# Fitting a minibinder to sigma-24

Our target is RNA polymerase subunit sigma-24 from Candidatus Magasanikbacteria: MLSNESDLIRESQEGGNEAFGELYDEYIQKIYKFVYFKTHHKEVAEDLTSKAFIKAFEKIKSYDSRKASFSTWLYGIARNTVIDYYRTKKLNINVEDVWDLPAKNGLLEDVDNRMKLEEVGKHLKTLDVGQREIIIMRVWDDLSYKEIAQIMNKSEANCRMMYMRAVGKLKENVPFAVYVALLLNNLKN

Our starting binder has 63 residues: MRRRSSRERRESRERLILIFEALRLLSEREKRGGDTEDEREAKILLYKLFKRNTREEVSRIEI

Co-folded model of the target and the binder:
């Protein structure tokens, strides 16, 4: 999170294109990874990420910080962009079935932490899409349940239950230390 | 991402600023009731340029 994010948002709402460019730079990789996990195609993810940022640019004047954080608002736009993509492609597939393993690089610097994330990543495809989304948002993106609830349009209680169900499914396939780490992650706000 | 030179970061930011300025101007023309072929073609070009910029920004990510 940028230390001056609220100032950049206000400047962007007033027509400051440089300020919006800084917000783009901060979020571009995060949003791309999020979209990639939902589409599993680099070129499609590049296209949908671009569309999401154009929509954000067009709508930023209506963004209300009292209703949601900027991060939550932007992820919501990205999620809806992916939904629209699948609807217009007329694919009769469950969006939940197109997930693949998350990117591992850039999150960890030491071997032990990389091994833990790699173990979780190997088994994400055994989860439904909602469970995968919650694991990714908690573990890789470090989002709160309040933020996740807003992104997914669900209650915080529901998101906590979905997280715990996802962890329960992973328990069978990950080292015990990884399972304990995932349980402890549930206790964060 | 932190591997870009100062020159590369400046050039990328300048491109973003220009793309966003053009998008804003296009939006103002559309509000005035413009639905010309010229405006449609401009929008397509701007989307292509922005998508190219996005591709450049994310090409450094290992997946």
């Amino acid at each position: 999170m940028l230390s001056n994010e609220s100032d950049l948002i206000r400047e962007s709402q007033e027509g400051g294109n440089e300020a919006f460019g800084e917000l783009y730079d901060e979020y571009i990789q995060k949003i791309y990874k999020f979209v990639y996990f939902k589409t599993h195609h680099k070129e499609v993810a590049e296209d949908l990420t671009s569309k999401a940022f154009i929509k954000a640019f067009e709508k930023i004047k209506s963004y209300d910080s009292r209703k949601a954080s900027f991060s939550t608002w932007l992820y919501g736009i990205a999620r809806n962009t992916v939904i629209d993509y699948y609807r217009t492609k007329k694919l009769n597939i469950n969006v939940e079935d197109v997930w693949d393993l998350p990117a591992k690089n850039g999150l960890l610097e030491d071997v032990d932490n990389r091994m833990k994330l790699e173990e979780v990543g190997k088994h994400l495809k055994t989860l439904d899409v909602g469970q995968r989304e919650i694991i990714i948002m908690r573990v890789w993106d470090d989002l709160s349940y309040k933020e996740i609830a807003q992104i997914m349009n669900k209650s915080e209680a529901n998101c906590r239950m979905m997280y715990m169900r996802a962890v329960g499914k992973l328990k069978e396939n990950v080292p015990f230390a990884v399972y304990v780490a995932l349980l402890l992650n549930n206790l964060k706000n | 991402m932190r591997r870009r030179s100062s020159r590369e970061r400046r050039e990328s930011r300048e491109r973003l600023i220009l793309i966003f300025e053009a998008l804003r101007l296009l939006s103002e023309r559309e509000k005035r009731g413009g639905d010309t072929e010229d405006e449609r073609e401009a929008k397509i070009l701007l989307y292509k340029l922005f998508k190219r910029n996005t591709r450049e920004e994310v090409s450094r990510i290992e997946i």

Let's begin with the site, a largely helical surface. The binder's first helix lies against target N17, E18, F20, Y24 and F57. Its second helix covers a mostly hydrophobic patch around target Y24, I28, F53 and I54, bordered by the acidic D25, E46 and D47. Its tail reaches target Y32 and Y36.

Every structure and binding outcome here is computed, and nothing is measured. We build each mutant on the best design so far, the incumbent, and compare the two.

## 1. E21V

The predicted effect of E21V on binding is essentially null. In the first helix, binder E21 hydrogen-bonds to target N17, which valine only grazes. Binder I17 also loses N17, and binder E62 leaves target N105. These contacts seem dispensable here, but with nothing gained, we keep the starting design.

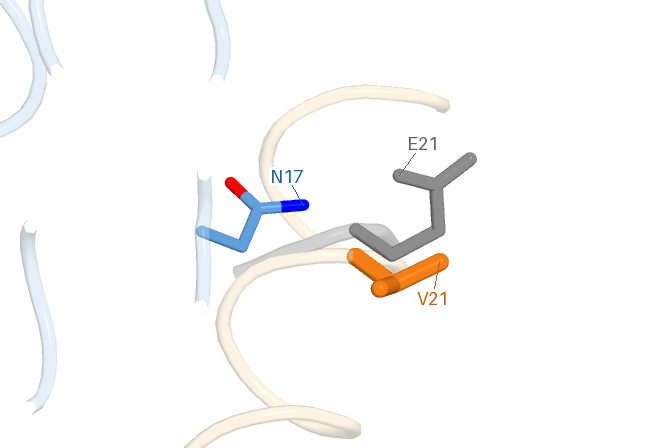
E21V beside target N17, with the old side chain in gray, the new one in orange and the target in blue. Throughout, dashed lines are the polar contacts of just the one model drawn; a bond that most other predictions lack is treated as absent in the text.

## 2. T54V

Swapped into the incumbent, T54V boosts predicted binding. This second-helix threonine hydrogen-bonds to target Y24 and S50 and rests on T49. Valine trades the hydroxyl for a methyl and, in a shifted pose, nestles against target Y24, I28, T49 and S50. Nonpolar packing is probably worth more here than those hydrogen bonds. Binder E57 also moves away from the like charge of target D25, which may help. We carry T54V forward.

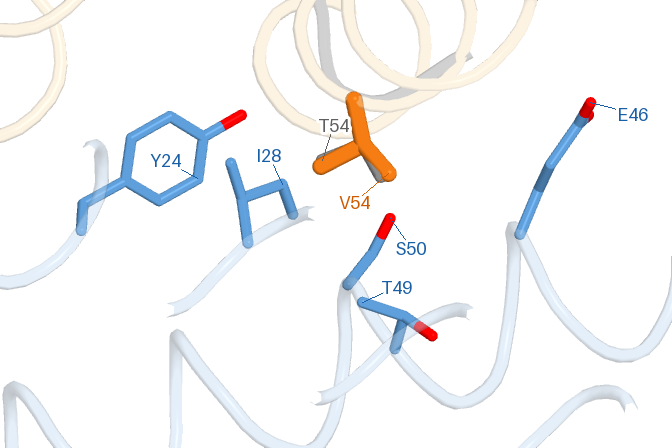
T54V among target Y24, I28, E46, T49 and S50, with the old binder laid onto the new pose.

## 3. E41Y+L49F+F50Y

Against the target, E41Y+L49F+F50Y is predicted to perform far worse than the incumbent. All three sit in the second helix. Beforehand, binder E41 skims target A177, binder L49 meets target L184, and binder F50 sits among target Y24, S50, F53 and I54. The mutant cannot be placed reliably. A tyrosine hydroxyl might fit that last pocket badly, but we cannot single out a substitution, and we keep none.

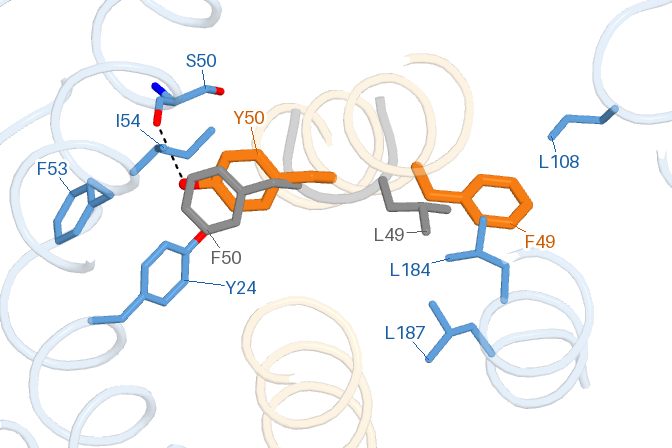
F50Y and L49F with target Y24, S50, F53, I54, L108, L184 and L187.

## 4. F20L+E21G

With F20L+E21G, the binder's modelled hold on the target is about unchanged. The pose shifts, and leucine in the first helix retains the ring's contacts with target F20 and F57, though not N17. Glycine gives up the hydrogen bond to target N17. Apparently binder position 20 can manage without an aromatic ring. The incumbent stays.

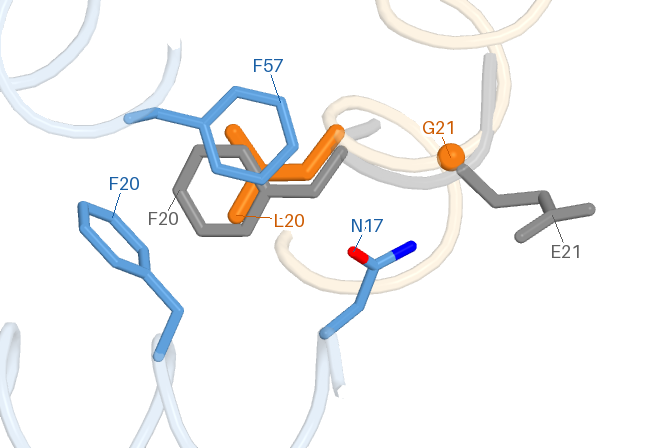
F20L+E21G near target N17, F20 and F57, with the old binder laid onto the new pose.

## 5. I17Y+F20N

I17Y+F20N is expected to make the binder far less potent at binding. In the incumbent's first helix, I17 touches target N17 and E18, while binder F20 covers target N17, F20 and F57. The mutant yields no trustworthy pose. Small, polar asparagine is plausibly a poor partner for those aromatic rings, though the bulky tyrosine could also be responsible. We discard both.

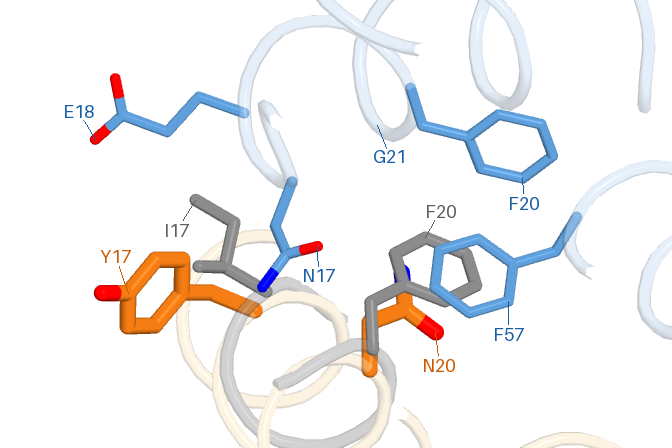
I17Y+F20N laid onto the earlier pose, with target N17, E18, F20, G21 and F57.

## 6. F20L+S27K+I63F

Put F20L+S27K+I63F in, and we likely have a better binder, by prediction. Binder L20 touches target N17, F20 and F57, as phenylalanine does before it. Further along the first helix, position 27 makes no lasting contact as serine or lysine. In the tail, F63 keeps isoleucine's contacts with target Y32, K33 and Y36 and adds F37. A larger ring among aromatic neighbours is a tempting explanation, but no mutant tests it alone. All three substitutions enter the incumbent.

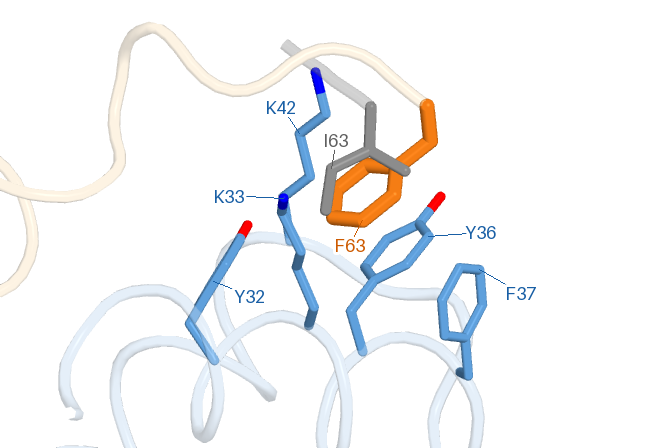
I63F with target Y32, K33, Y36, F37 and K42.

## 7. L16K

The computed effect of L16K on binding is unfavorable. Like leucine, this first-helix lysine leans on target Y24, and it even adds a salt bridge to target D25. But the pose shifts, first-helix contacts rearrange, and binder V54 loses target Y24. The new charge pair presumably fails to repay the disturbed packing, so leucine stays.

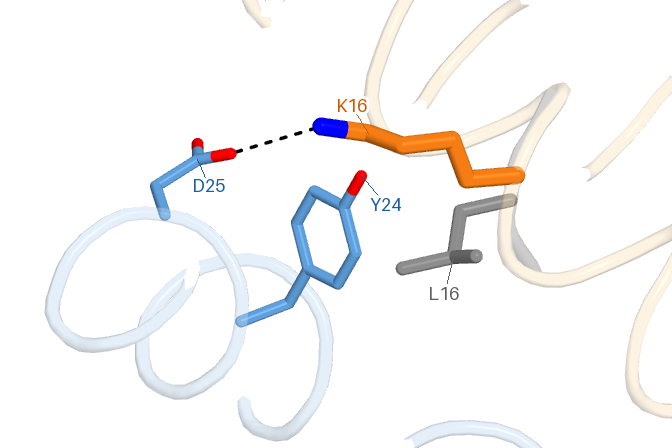
L16K beside target Y24 and D25, with the old binder laid onto the new pose.

## 8. L16M+I61P

Introduced into the incumbent, L16M+I61P severely impairs predicted binding. Methionine preserves the contact with target Y24. In the tail, however, I61 lies against target Q29, Y32 and K33, whereas proline merely brushes target K104. The pose moves, and binder F50 and V54 both lose target Y24. Proline's constrained backbone may misdirect the tail, although we cannot clear methionine. Neither is kept.

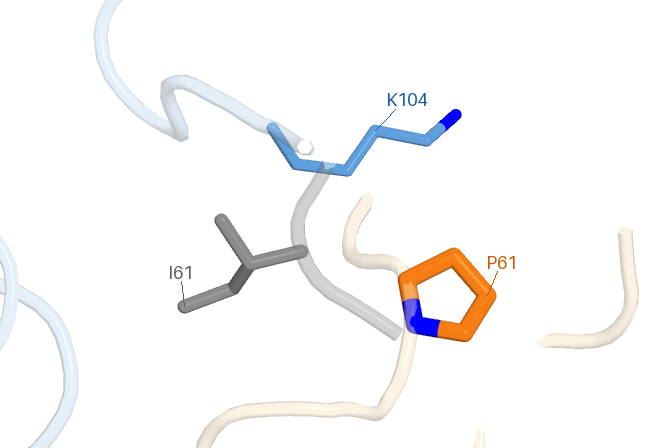
I61P near target K104, with the old binder laid onto the new pose.

## 9. V58T

The V58T mutant is predicted to perform on par with the incumbent. Late in the second helix, threonine touches target I28 and Y32 just as valine does, and binder K51 picks up target E46. The two side chains have similar shapes, and this spot seems to tolerate a hydroxyl. We retain valine.

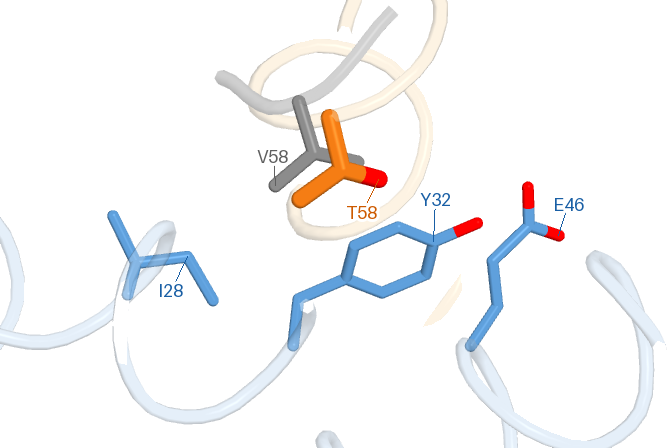
V58T with target I28, Y32 and E46.

## 10. Y47A+F50W

With Y47A+F50W, the binder's computed hold loosens sharply. In the second helix, Y47 lies against target K51, I54 and W99; alanine makes no consistent contact. Tryptophan keeps phenylalanine's partners, target Y24, S50, F53 and I54, and adds a hydrogen bond to the S50 backbone. The cost could come from the missing tyrosine, the extra bulk, or both. The incumbent stands.

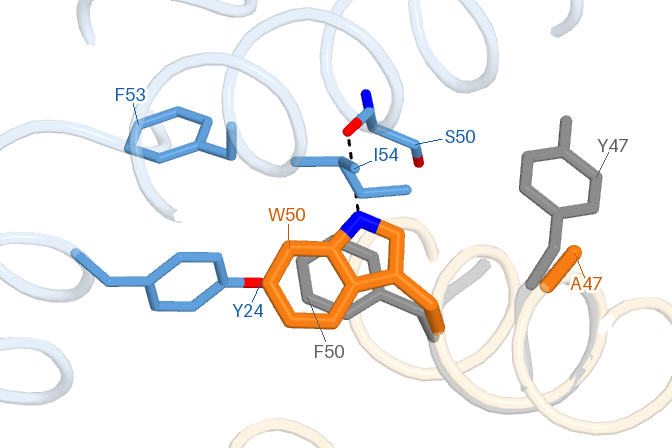
Y47A+F50W with target Y24, S50, F53 and I54, the old binder laid onto the new pose.

## 11. L46R

L46R may render the binder less potent at binding, the prediction suggests. This second-helix leucine touches target V180, outside the main site. Arginine finds no stable partner on the target, and the pose shifts. Replacing a hydrophobic contact with an unpaired charge may explain the loss. We keep leucine.

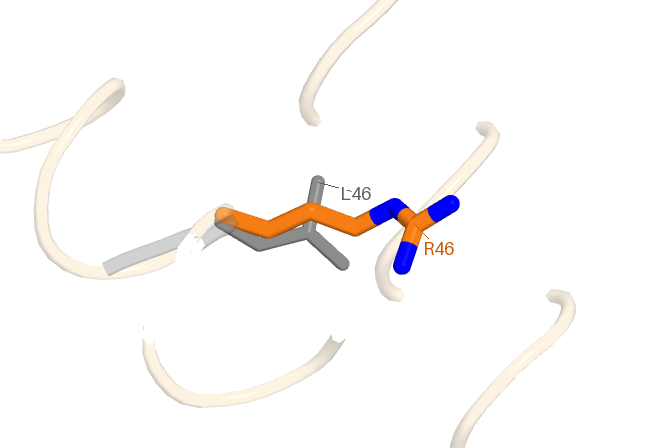
L46R, with the old binder laid onto the new pose and no target residue near enough to draw.

## 12. I17V+E57L

I17V+E57L gives us what is likely a better binder, as modelled. In the first helix, valine keeps target E18 and adds N17. In the second, leucine preserves glutamate's packing against target Y24 and I28 and its backbone hydrogen bond to Q29, while removing a negative charge near target D25. The pose shifts, and binder N53 and the V54 backbone gain hydrogen bonds to target Y24. Relief of repulsion is a plausible reason, but the substitutions arrive together, and both go forward.

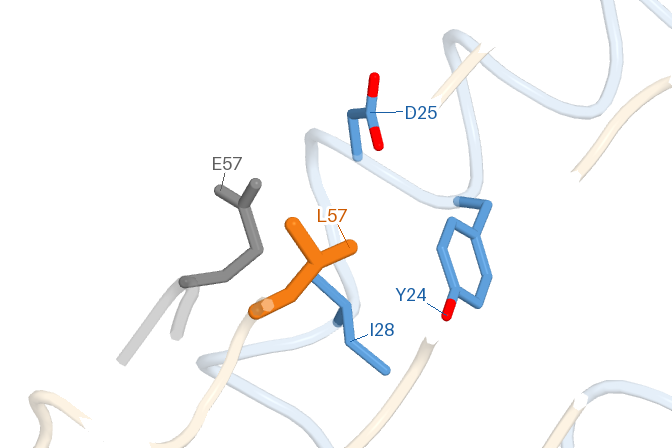
E57L with target Y24, D25 and I28.

## 13. V58T

On this new incumbent, the predicted effect of V58T is again about null. Binder position 58 now touches only target Y32, whether as valine or threonine. Similar shape again appears sufficient, and valine stays.

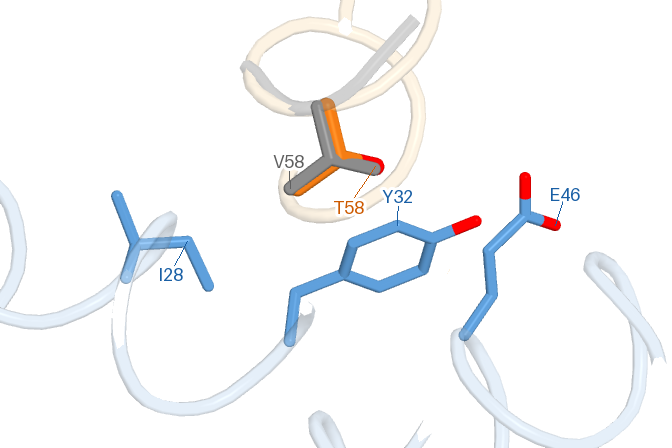
V58T beside target I28, Y32 and E46.

## 14. F50L

Swapped into the incumbent, F50L greatly impairs modelled binding. Leucine still reaches target S50 and I54 but loses Y24 and F53, and binder V54 loses its backbone hydrogen bond to target Y24. New first-helix contacts do not compensate. This substitution stands alone, so we can infer that being hydrophobic is not enough here. Recall that tyrosine and tryptophan also fare badly, albeit alongside other changes: the pocket may prefer phenylalanine's particular shape. We keep F50.

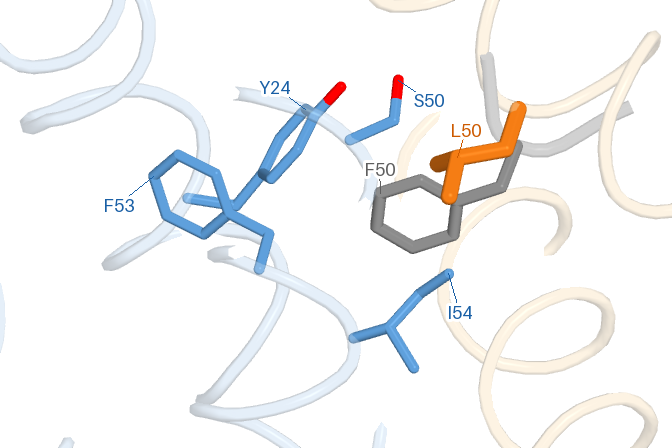
F50L among target Y24, S50, F53 and I54.

## 15. L20V+N53I+V58M

Against the target, L20V+N53I+V58M is computed to perform far worse than the incumbent. Beforehand, binder L20 meets target N17, F20 and F57, binder N53 hydrogen-bonds to target Y24, and binder V58 touches target Y32. Valine shortens the reach, isoleucine cannot make that side-chain bond, and methionine adds length. With no dependable pose, contacts cannot tell us which matters. We take none forward.

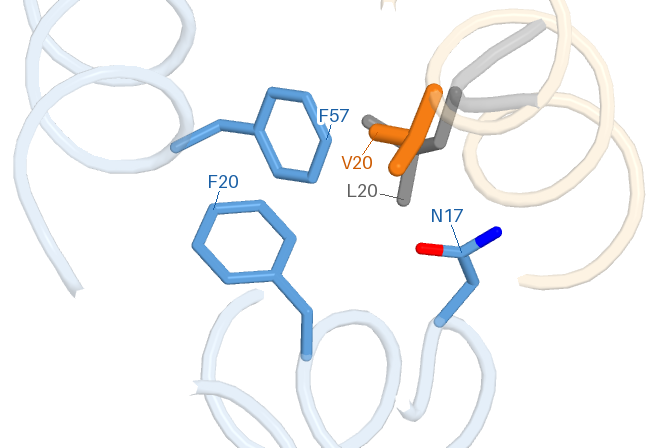
L20V with target N17, F20 and F57.

## What this target wants

The best design carries I17V+F20L+S27K+T54V+E57L+I63F and is predicted to bind far better than the start, with a confidently modelled interface: MRRRSSRERRESRERLVLILEALRLLKEREKRGGDTEDEREAKILLYKLFKRNVRELVSRIEF

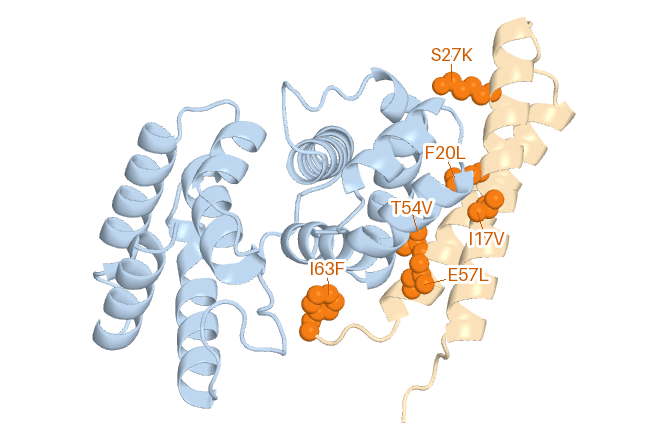
The final complex, with the target in pale blue, the binder in pale orange and side chains that differ from the start as orange spheres.

So what do the predictions favor? At the centre, they favor a hydrophobic second helix around target Y24: phenylalanine at binder position 50 and valine at 54, each supported by a single substitution. They also favor leucine over a positive charge at binder positions 16 and 46.

With less certainty, because the changes come in groups, they favor leucine at binder position 57, leucine or phenylalanine at 20, and a tail laying I61 and F63 against target Y32 and K33. Binder Y47 and N53 look worth preserving. Binder position 21 is forgiving, and 58 accepts valine or threonine.

The predictions argue against replacing binder F50 and, more tentatively, against a small or polar residue at 20, an acid near target D25, or proline at binder position 61. Above all, they favor keeping the hydrophobic packing intact, even when a new salt bridge or hydrogen bond is on offer.